The starting design is an 86-residue minibinder modelled against a bacterial protein-L-isoaspartate O-methyltransferase. All structures and binding outcomes described here come from computation, not from measurement.

Target sequence: MRYSDEEIRKYFMQLDRSRFIDEQKELAVLDRPLPIGHGQTISQPSLVLTMTLKLELDSEDKVLEIGTGSGFQTALLSKFSHAVYTVERIRALHERARERLTDLGYRNIHFHYGDGHEGWEEHAPYDKIMVTAAAEEMPENLIKQLAPGGRMIIPVGSFFGQELKLIEKDDKGRISESTIEHVMFVKFKKDVE

Starting design: QDFDFSDPKDIKLFTKMTIKMLKRLGAKKIKVKIYKNKKGNLVFTFPFIKKGKKATFIVTVLEEDGEPFLDAILEDENGNAIPSFD

Computed backbone of the complex, before any changes:
């Protein structure tokens, strides 16, 4: 059953971002990105909400997240999905997010330390895909792992021209692409650290 | 494109490319201020006007584990963060 925007907003307003950072917790209430180490940030809350709403999450959804980061976005996806498969290329962030999300009681999250450009093929296809780092080009491997009828949201472009894209795959596998807004995310890097 | 923010030529190029991006997104009367914050990080501020409203694009050059990265935010005239140029 698809969740309403109101249900998602209600839970989002209860979600305490300070539980997803280890330093500068007093700044967690601000609607801005905050550094979390390793050249990464915990995303701006209003942008997290916008991206989540655009996925049109359903209680039966199998969701792939590229860029676990702090786990803040992961927690929101977990609440409104059957299962979340999340990939993080930075070992320290992967380990900390897994610990944090487990301690906070999220039980439907599967964690993978790996190169996000490869997705997580073992458990593909996914009903919904969210990418939280800007790709210079559209990652074809992720599109291949998107289920028919699925939706993917991804920032694409360089620092000087990033657009938040919505990708939809119809029941026949045909791809449509639309631009939601112009955004600024950290770079979607290959390989692991 | 990678930038060396210790090189004045790269600072100028970054500034020029950022202004070009802002103009493409409809910004007018774009100004630039470059300074170092309390922690010694280079900060670029780009106040501008779009659709008659004032806004500021702010870029801070950060470093963690020896790797540079950019932290960028868009603020309205009251200093409140806004999520996009649209």
């Amino acid at each position: 059953m698809r969740y309403s925007d109101e249900e998602i907003r209600k839970y989002f307003m209860q979600l305490d971002r300070s539980r997803f950072i280890d330093e500068q917790k007093e700044l967690a209430v601000l609607d801005r990105p905050l550094p979390i180490g390793h050249g990464q940030t915990i995303s701006q809350p209003s942008l997290v909400l916008t991206m989540t709403l655009k996925l049109e999450l359903d209680s039966e959804d199998k969701v792939l997240e590229i860029g676990t980061g702090s786990g803040f976005q992961t927690a929101l996806l977990s609440k409104f999905s059957h299962a979340v498969y999340t990939v993080e290329r930075i070992r320290a962030l992967h380990e900390r997010a897994r610990e944090r999300l487990t301690d906070l009681g999220y039980r439907n999250i599967h964690f993978h330390y790996g190169d996000g450009h490869e997705g997580w093929e073992e458990h593909a296809p996914y009903d919904k895909i969210m990418v939280t780092a800007a790709a210079e080009e559209m990652p074809e491997n992720l599109i291949k792992q998107l289920a028919p009828g699925g939706r993917m949201i991804i920032p694409v472009g360089s620092f000087f021209g990033q657009e938040l894209k919505l990708i939809e795959k119809d029941d026949k596998g045909r791809i449509s692409e639309s631009t939601i807004e112009h955004v600024m995310f950290v770079k979607f890097k290959k390989d692991v650290e | 494109q990678d930038f060396d923010f210790s090189d004045p030529k790269d600072i100028k190029l970054f500034t020029k490319m950022t202004i070009k991006m802002l103009k493409r997104l409809g910004a007018k009367k774009i100004k630039v201020k470059i300074y170092k914050n309390k922690k010694g990080n280079l900060v670029f501020t780009f106040p501008f006007i779009k659709k008659g409203k004032k806004a500021t694009f702010i870029v801070t050059v950060l470093e963690e584990d020896g790797e540079p990265f950019l932290d960028a935010i868009l603020e309205d005239e009251n200093g409140n963060a806004i999520p996009s140029f649209d």

The binder gathers hydrophobic side chains around a target loop carrying F159 and F160. Binder F3, F14, M17 and M21 lie against F160, while F14, F57, V59, L70 and A72 meet F159. On one side, binder E64 and F69 reach the target's G37–G39 stretch. On the other, the binder's tail, S84 to D86, runs along target E181, H182 and M184.

## Variant 1: L25E/F69E

With L25E/F69E, predicted affinity is lower than for the starting design. Binder L25, in helix 1, rests on target H182, and F69, in strand 4, covers target G39. The variant cannot be placed reliably, so its new contacts are unknown. Both swaps put a charge where a hydrophobic group lay, and shedding water from a carboxylate may cost more than either site repays.

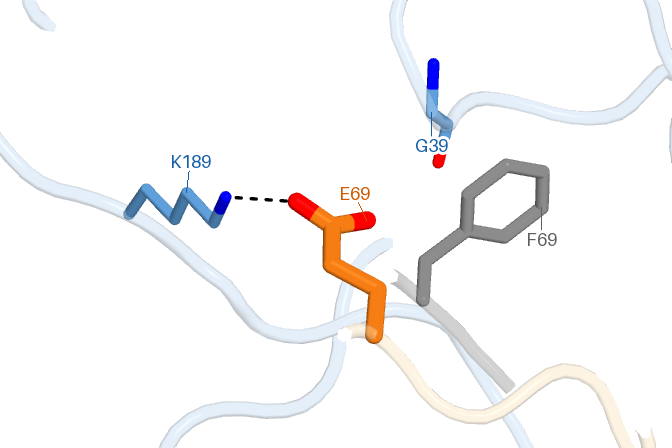
F69E near target G39 and K189, with the old side chain in gray, the new one in orange and target residues in blue. Dashes in these pictures mark polar contacts in a single prediction; the text goes by what most predictions agree on, which may be fewer bonds.

## Variant 2: T18E/L70H

The pair T18E/L70H scores below the starting design. In helix 1, binder T18 only grazes target F159 and F160, while L70 in strand 4 leans on F159. No dependable binding geometry emerges. An acid and a polar ring are plausibly poor neighbours for these nonpolar phenylalanines.

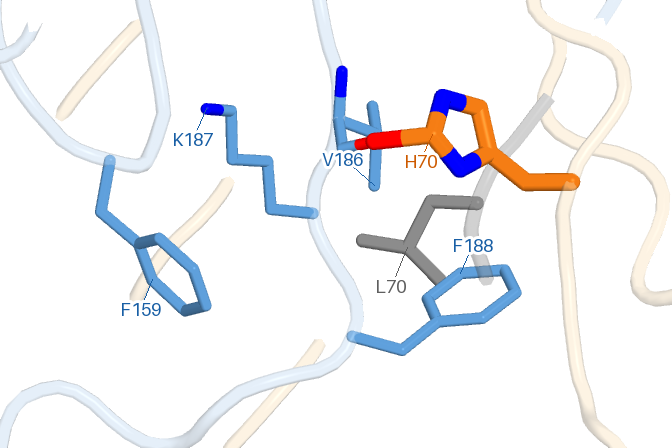
L70H with target F159, V186, K187 and F188.

## Variant 3: E64V/L70A/S84H

Computed binding goes down with E64V/L70A/S84H. Binder E64, in strand 3, hydrogen-bonds to the backbone of target H38 and G39, and S84 in the tail hydrogen-bonds to target E181. Valine has no polar side-chain group, alanine offers target F159 less surface than leucine, and histidine is much bulkier than serine. Any of these could matter, but the variant's placement is too uncertain to tell.

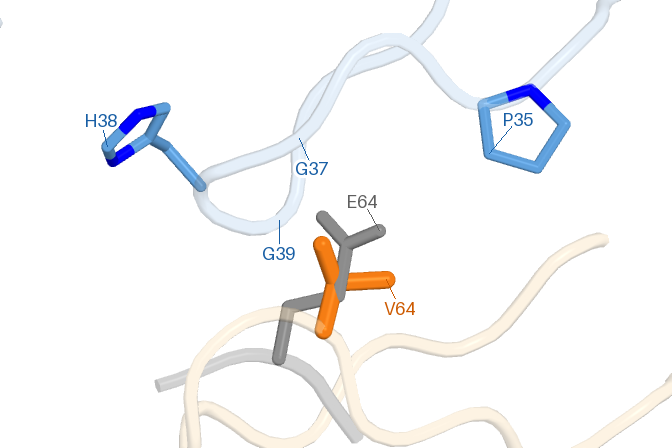
E64V beside target P35 and G37–G39, with the variant laid onto the earlier design's pose.

## Variant 4: I73V/S84N

I73V/S84N gives a lower predicted affinity. Valine shortens the strand 4 side chain that touches target R32, and asparagine replaces the hydroxyl that bonds to target E181. The swaps look mild, yet the model no longer settles on a pose. Reach and hydrogen-bond geometry may be important even when the chemistry is similar.

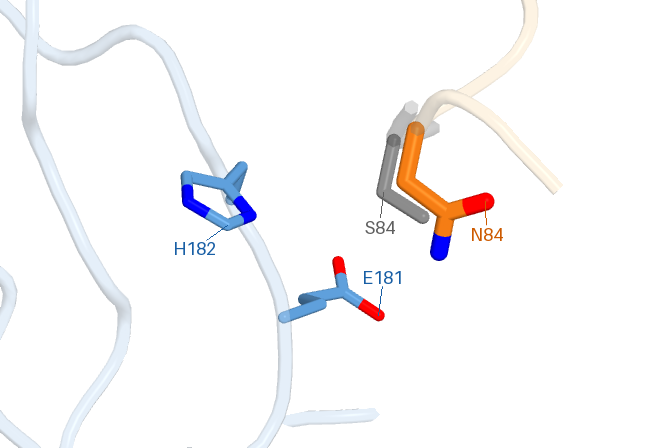
S84N next to target E181 and H182.

## Variant 5: T18D/E75R

After T18D/E75R, computed binding drops. Binder E75, in strand 4, has no lasting contact to lose, and the variant yields no trustworthy complex. As in variant 2, an acid at binder position 18 may be unwelcome beside target F159 and F160, though it again arrives with another swap.

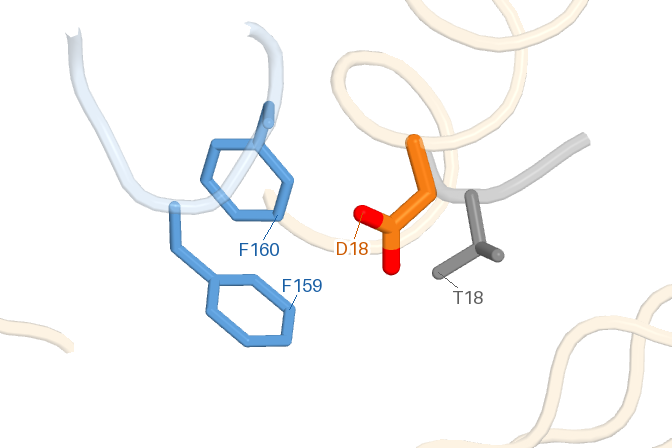
T18D near target F159 and F160.

## Variant 6: D65E/D71E

D65E/D71E scores about level with the starting design, which stays in place. Binder loop residue 65 goes from no regular contact to lying near target E193, a like charge. In strand 4, D71 brushes target P33, and E71 brushes P33 and P35. Lengthening these acids appears to add little useful contact.

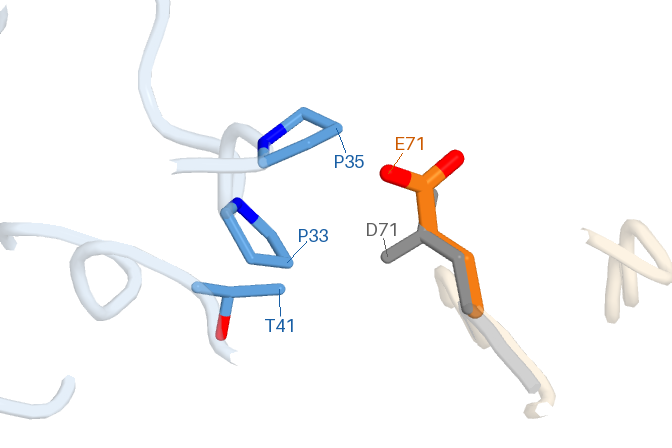
D71E with target P33, P35 and T41.

## Variant 7: E64R/L70K

Predicted affinity is lower for E64R/L70K. Arginine cannot accept hydrogen bonds from the target's H38–G39 backbone as glutamate can, and lysine brings a charge to the leucine's place against target F159. These are likely costs, but there is no convincing pose in which to check them.

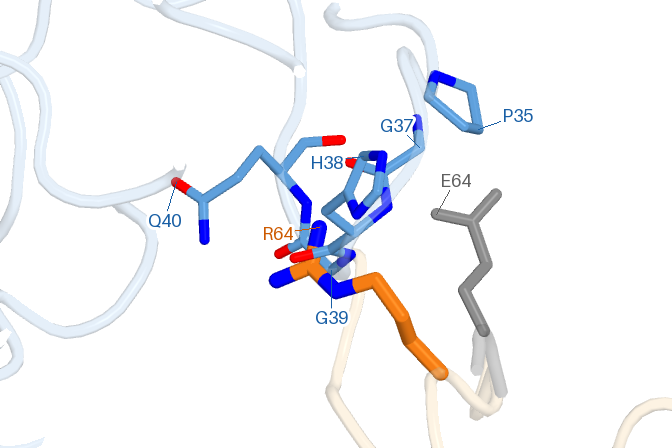
E64R near target P35 and G37–Q40, with the variant superposed on the earlier design's pose.

## Variant 8: M21F/E64D/S84G

The combination M21F/E64D/S84G scores below the starting design. It sets a rigid ring where flexible binder M21 meets target F160, shortens the acid facing target H38 and G39, and removes the hydroxyl bonded to target E181. The docking is uncertain, and no one swap can be blamed.

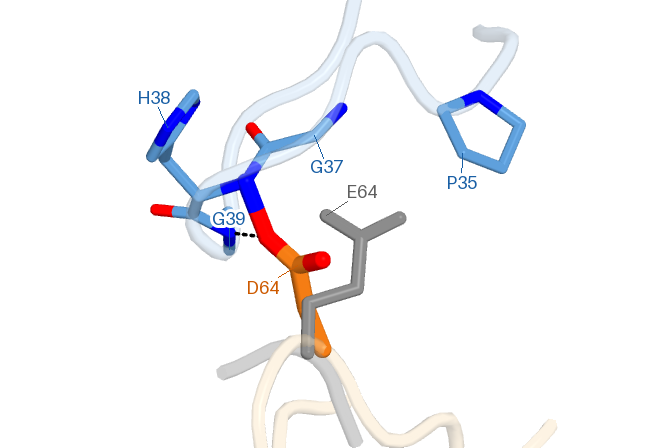
E64D alongside target P35, G37, H38 and G39.

## Variant 9: E75V/I82A

E75V/I82A leaves computed binding essentially unchanged and is not kept. Binder position 75 makes no consistent contact as either residue. In the loop leading to the tail, I82 skims target Q44, whereas A82 hydrogen-bonds to it through the backbone. Neither original side chain seems essential in this setting.

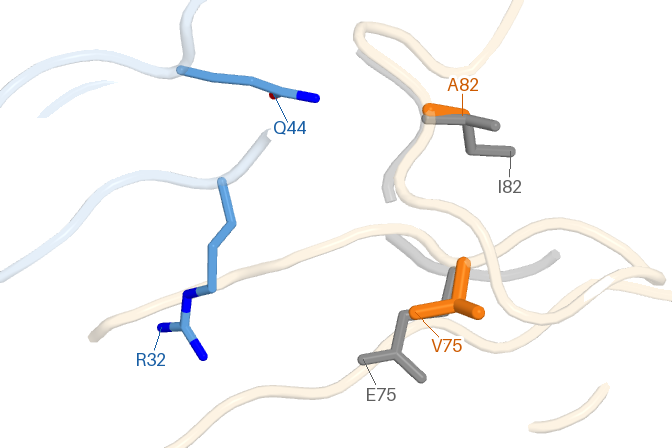
I82A and E75V with target R32 and Q44.

## Variant 10: E64P/F85D

Computed binding falls with E64P/F85D. Proline gives up the carboxylate facing the target's H38–G39 loop and may distort strand 3. Aspartate replaces the tail's aromatic ring, which lies on target H182 and M184, with a small charged group. Both are plausible reasons why no clear pose is found.

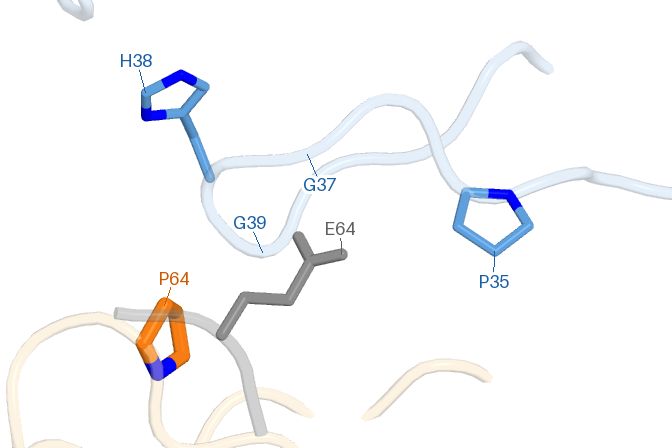
E64P near target P35 and G37–G39.

## Variant 11: E64D/A72P/I82L

E64D/A72P/I82L scores above the starting design and becomes the best design so far. Binder D64 keeps a hydrogen bond to the backbone of target G39, though not H38. In strand 4, P72 retains alanine's contact with target F159 and also reaches M184. L82, like the isoleucine, hardly meets target Q44.

Proline's nonpolar ring may fill space between the two hydrophobic target residues, but its effect is not isolated. E64D also appears in variant 8, with the opposite outcome, so a swap has to be judged along with its companions.

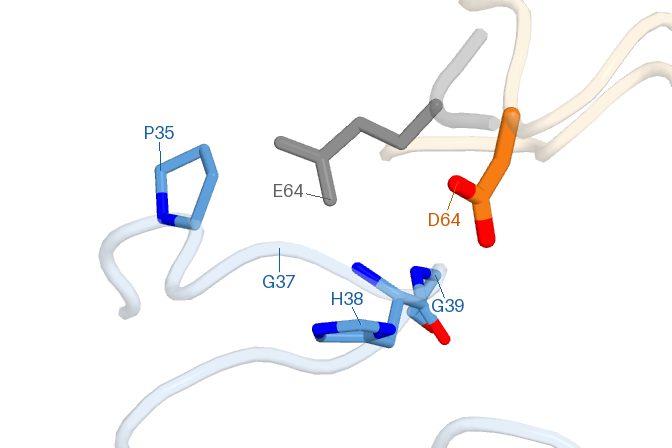
E64D with target P35, G37, H38 and G39.

## Variant 12: D64S/S84R

Against the new best design, D64S/S84R has lower predicted affinity. Binder S64 still bonds to the backbone of target G39 but no longer nestles against it. R84 forms a salt bridge with target E181, and binder P83 gains a backbone hydrogen bond to target Q44.

Meanwhile, binder F85 loses both its packing and its backbone pairing with target H182, and binder F57 leaves target F159. The long arginine may unseat the tail, costing more than the salt bridge supplies.

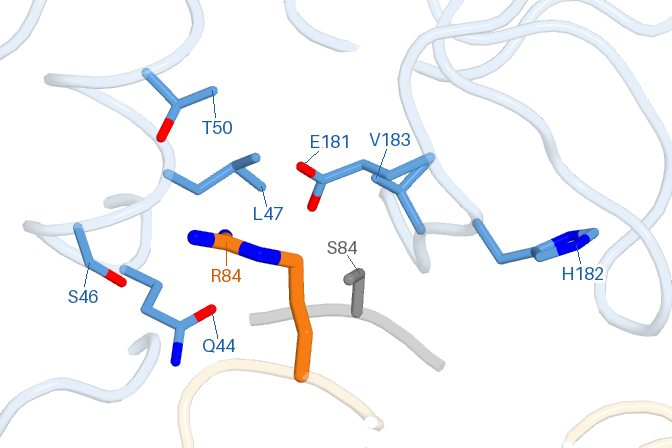
S84R among target Q44, S46, L47, T50 and E181–V183.

## Variant 13: L25Y/D64E

Predicted affinity is higher with L25Y/D64E, and both swaps carry forward. Binder Y25 rests on target H182 as leucine did, now with an aromatic face. The restored E64 touches target H38 and G39 without aspartate's hydrogen bond, and binder A81 gains a backbone hydrogen bond to target Q44. Tyrosine may suit the histidine ring, although these modest contact changes do not clearly explain the gain.

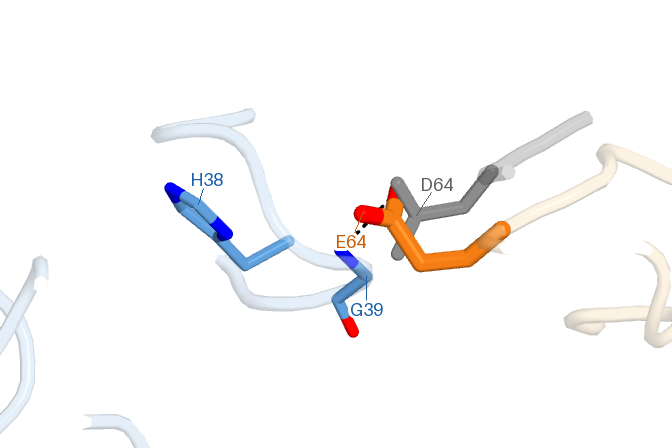
D64E beside target H38 and G39.

## Variant 14: M17K/D71F

With M17K/D71F, computed binding goes up sharply, making this the best design so far. Binder K17 keeps methionine's contact with target F160, presumably through its hydrocarbon stem. D71 has no stable contact in the preceding design, but F71 spreads across target P33, L34, P35 and T41.

Nearby, binder L62, E64 and F69 pick up target P35, G37 and Q40, respectively, while binder F57 loses target F159. The largely nonpolar patch probably suits a ring better than an acid, consistent with variant 6. F71 is the likelier source of the gain, though it is not tested without K17.

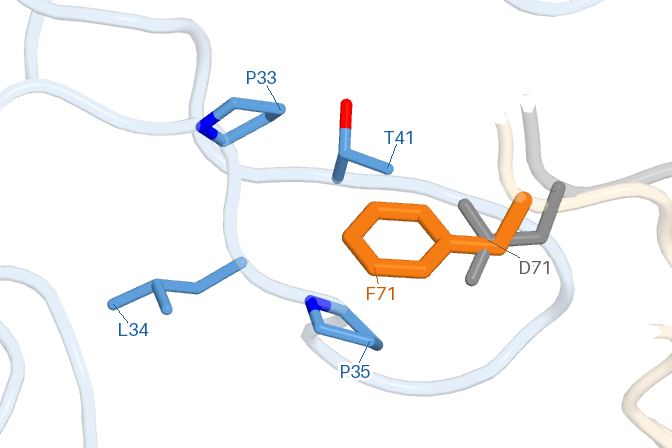
D71F with target P33, L34, P35 and T41.

## Variant 15: F14Y/F69Y/P72A

F14Y/F69Y/P72A scores far below the best design so far and is discarded. In helix 1, Y14 keeps the contacts with target F159 and F160. Binder F69 spans target G39, Q40, T41 and V186, but Y69 holds only G39. A72 gives up proline's packing on target F159 and M184, just brushing P33 and M184.

Binder E64 also loses target G39, and binder L74 loses target M184. The added hydroxyl at 69 and the missing ring at 72 may together loosen strand 4.

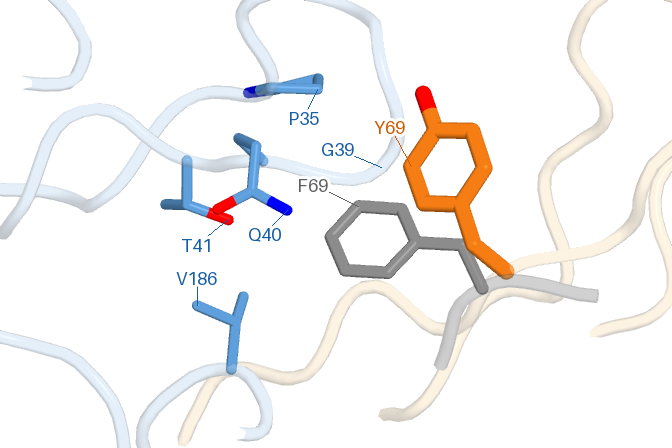
F69Y near target P35, G39, Q40, T41 and V186.

## The overall best design

Variant 14 is the best overall, with a confidently modelled interface and a predicted affinity far higher than at the start. It carries M17K/L25Y/D71F/A72P/I82L, with position 64 back to glutamate.

Final design: QDFDFSDPKDIKLFTKKTIKMLKRYGAKKIKVKIYKNKKGNLVFTFPFIKKGKKATFIVTVLEEDGEPFLFPILEDENGNALPSFD

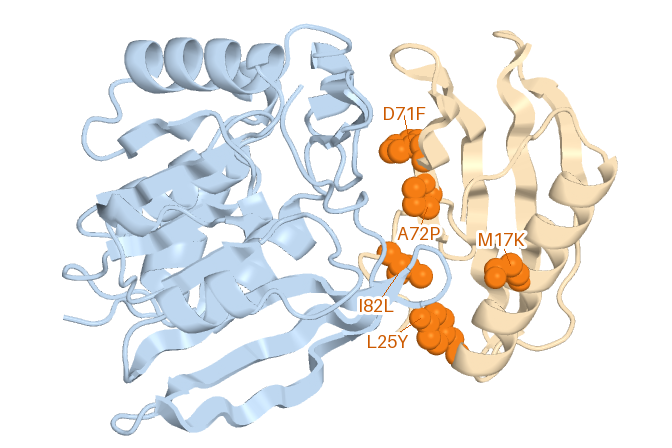
The whole final complex, with the target in pale blue, the binder in pale orange and side chains that differ from the start as orange spheres.

## What this target wants

The predictions favor a broad nonpolar surface along binder strand 4: F69 over target G39–T41 and V186, L70 against F159, F71 on the P33–P35 patch, and P72 against F159 and M184. Target F160 is enclosed by binder F3, F14, M21 and K17, with a backbone hydrogen bond from R24. Target H182 accepts leucine or tyrosine at binder position 25.

At the edges, they favor an acid at binder position 64 facing the target's H38–G39 backbone, a small hydroxyl at 84 for target E181, and F85 lying on target H182 and M184 with its backbone paired to H182.

They lean against acids at binder positions 18, 25, 69 and 85, small or polar replacements for L70, tyrosine at 69, and replacing S84, even for a salt bridge. Because every variant combines swaps, these preferences remain inferences about groups of changes.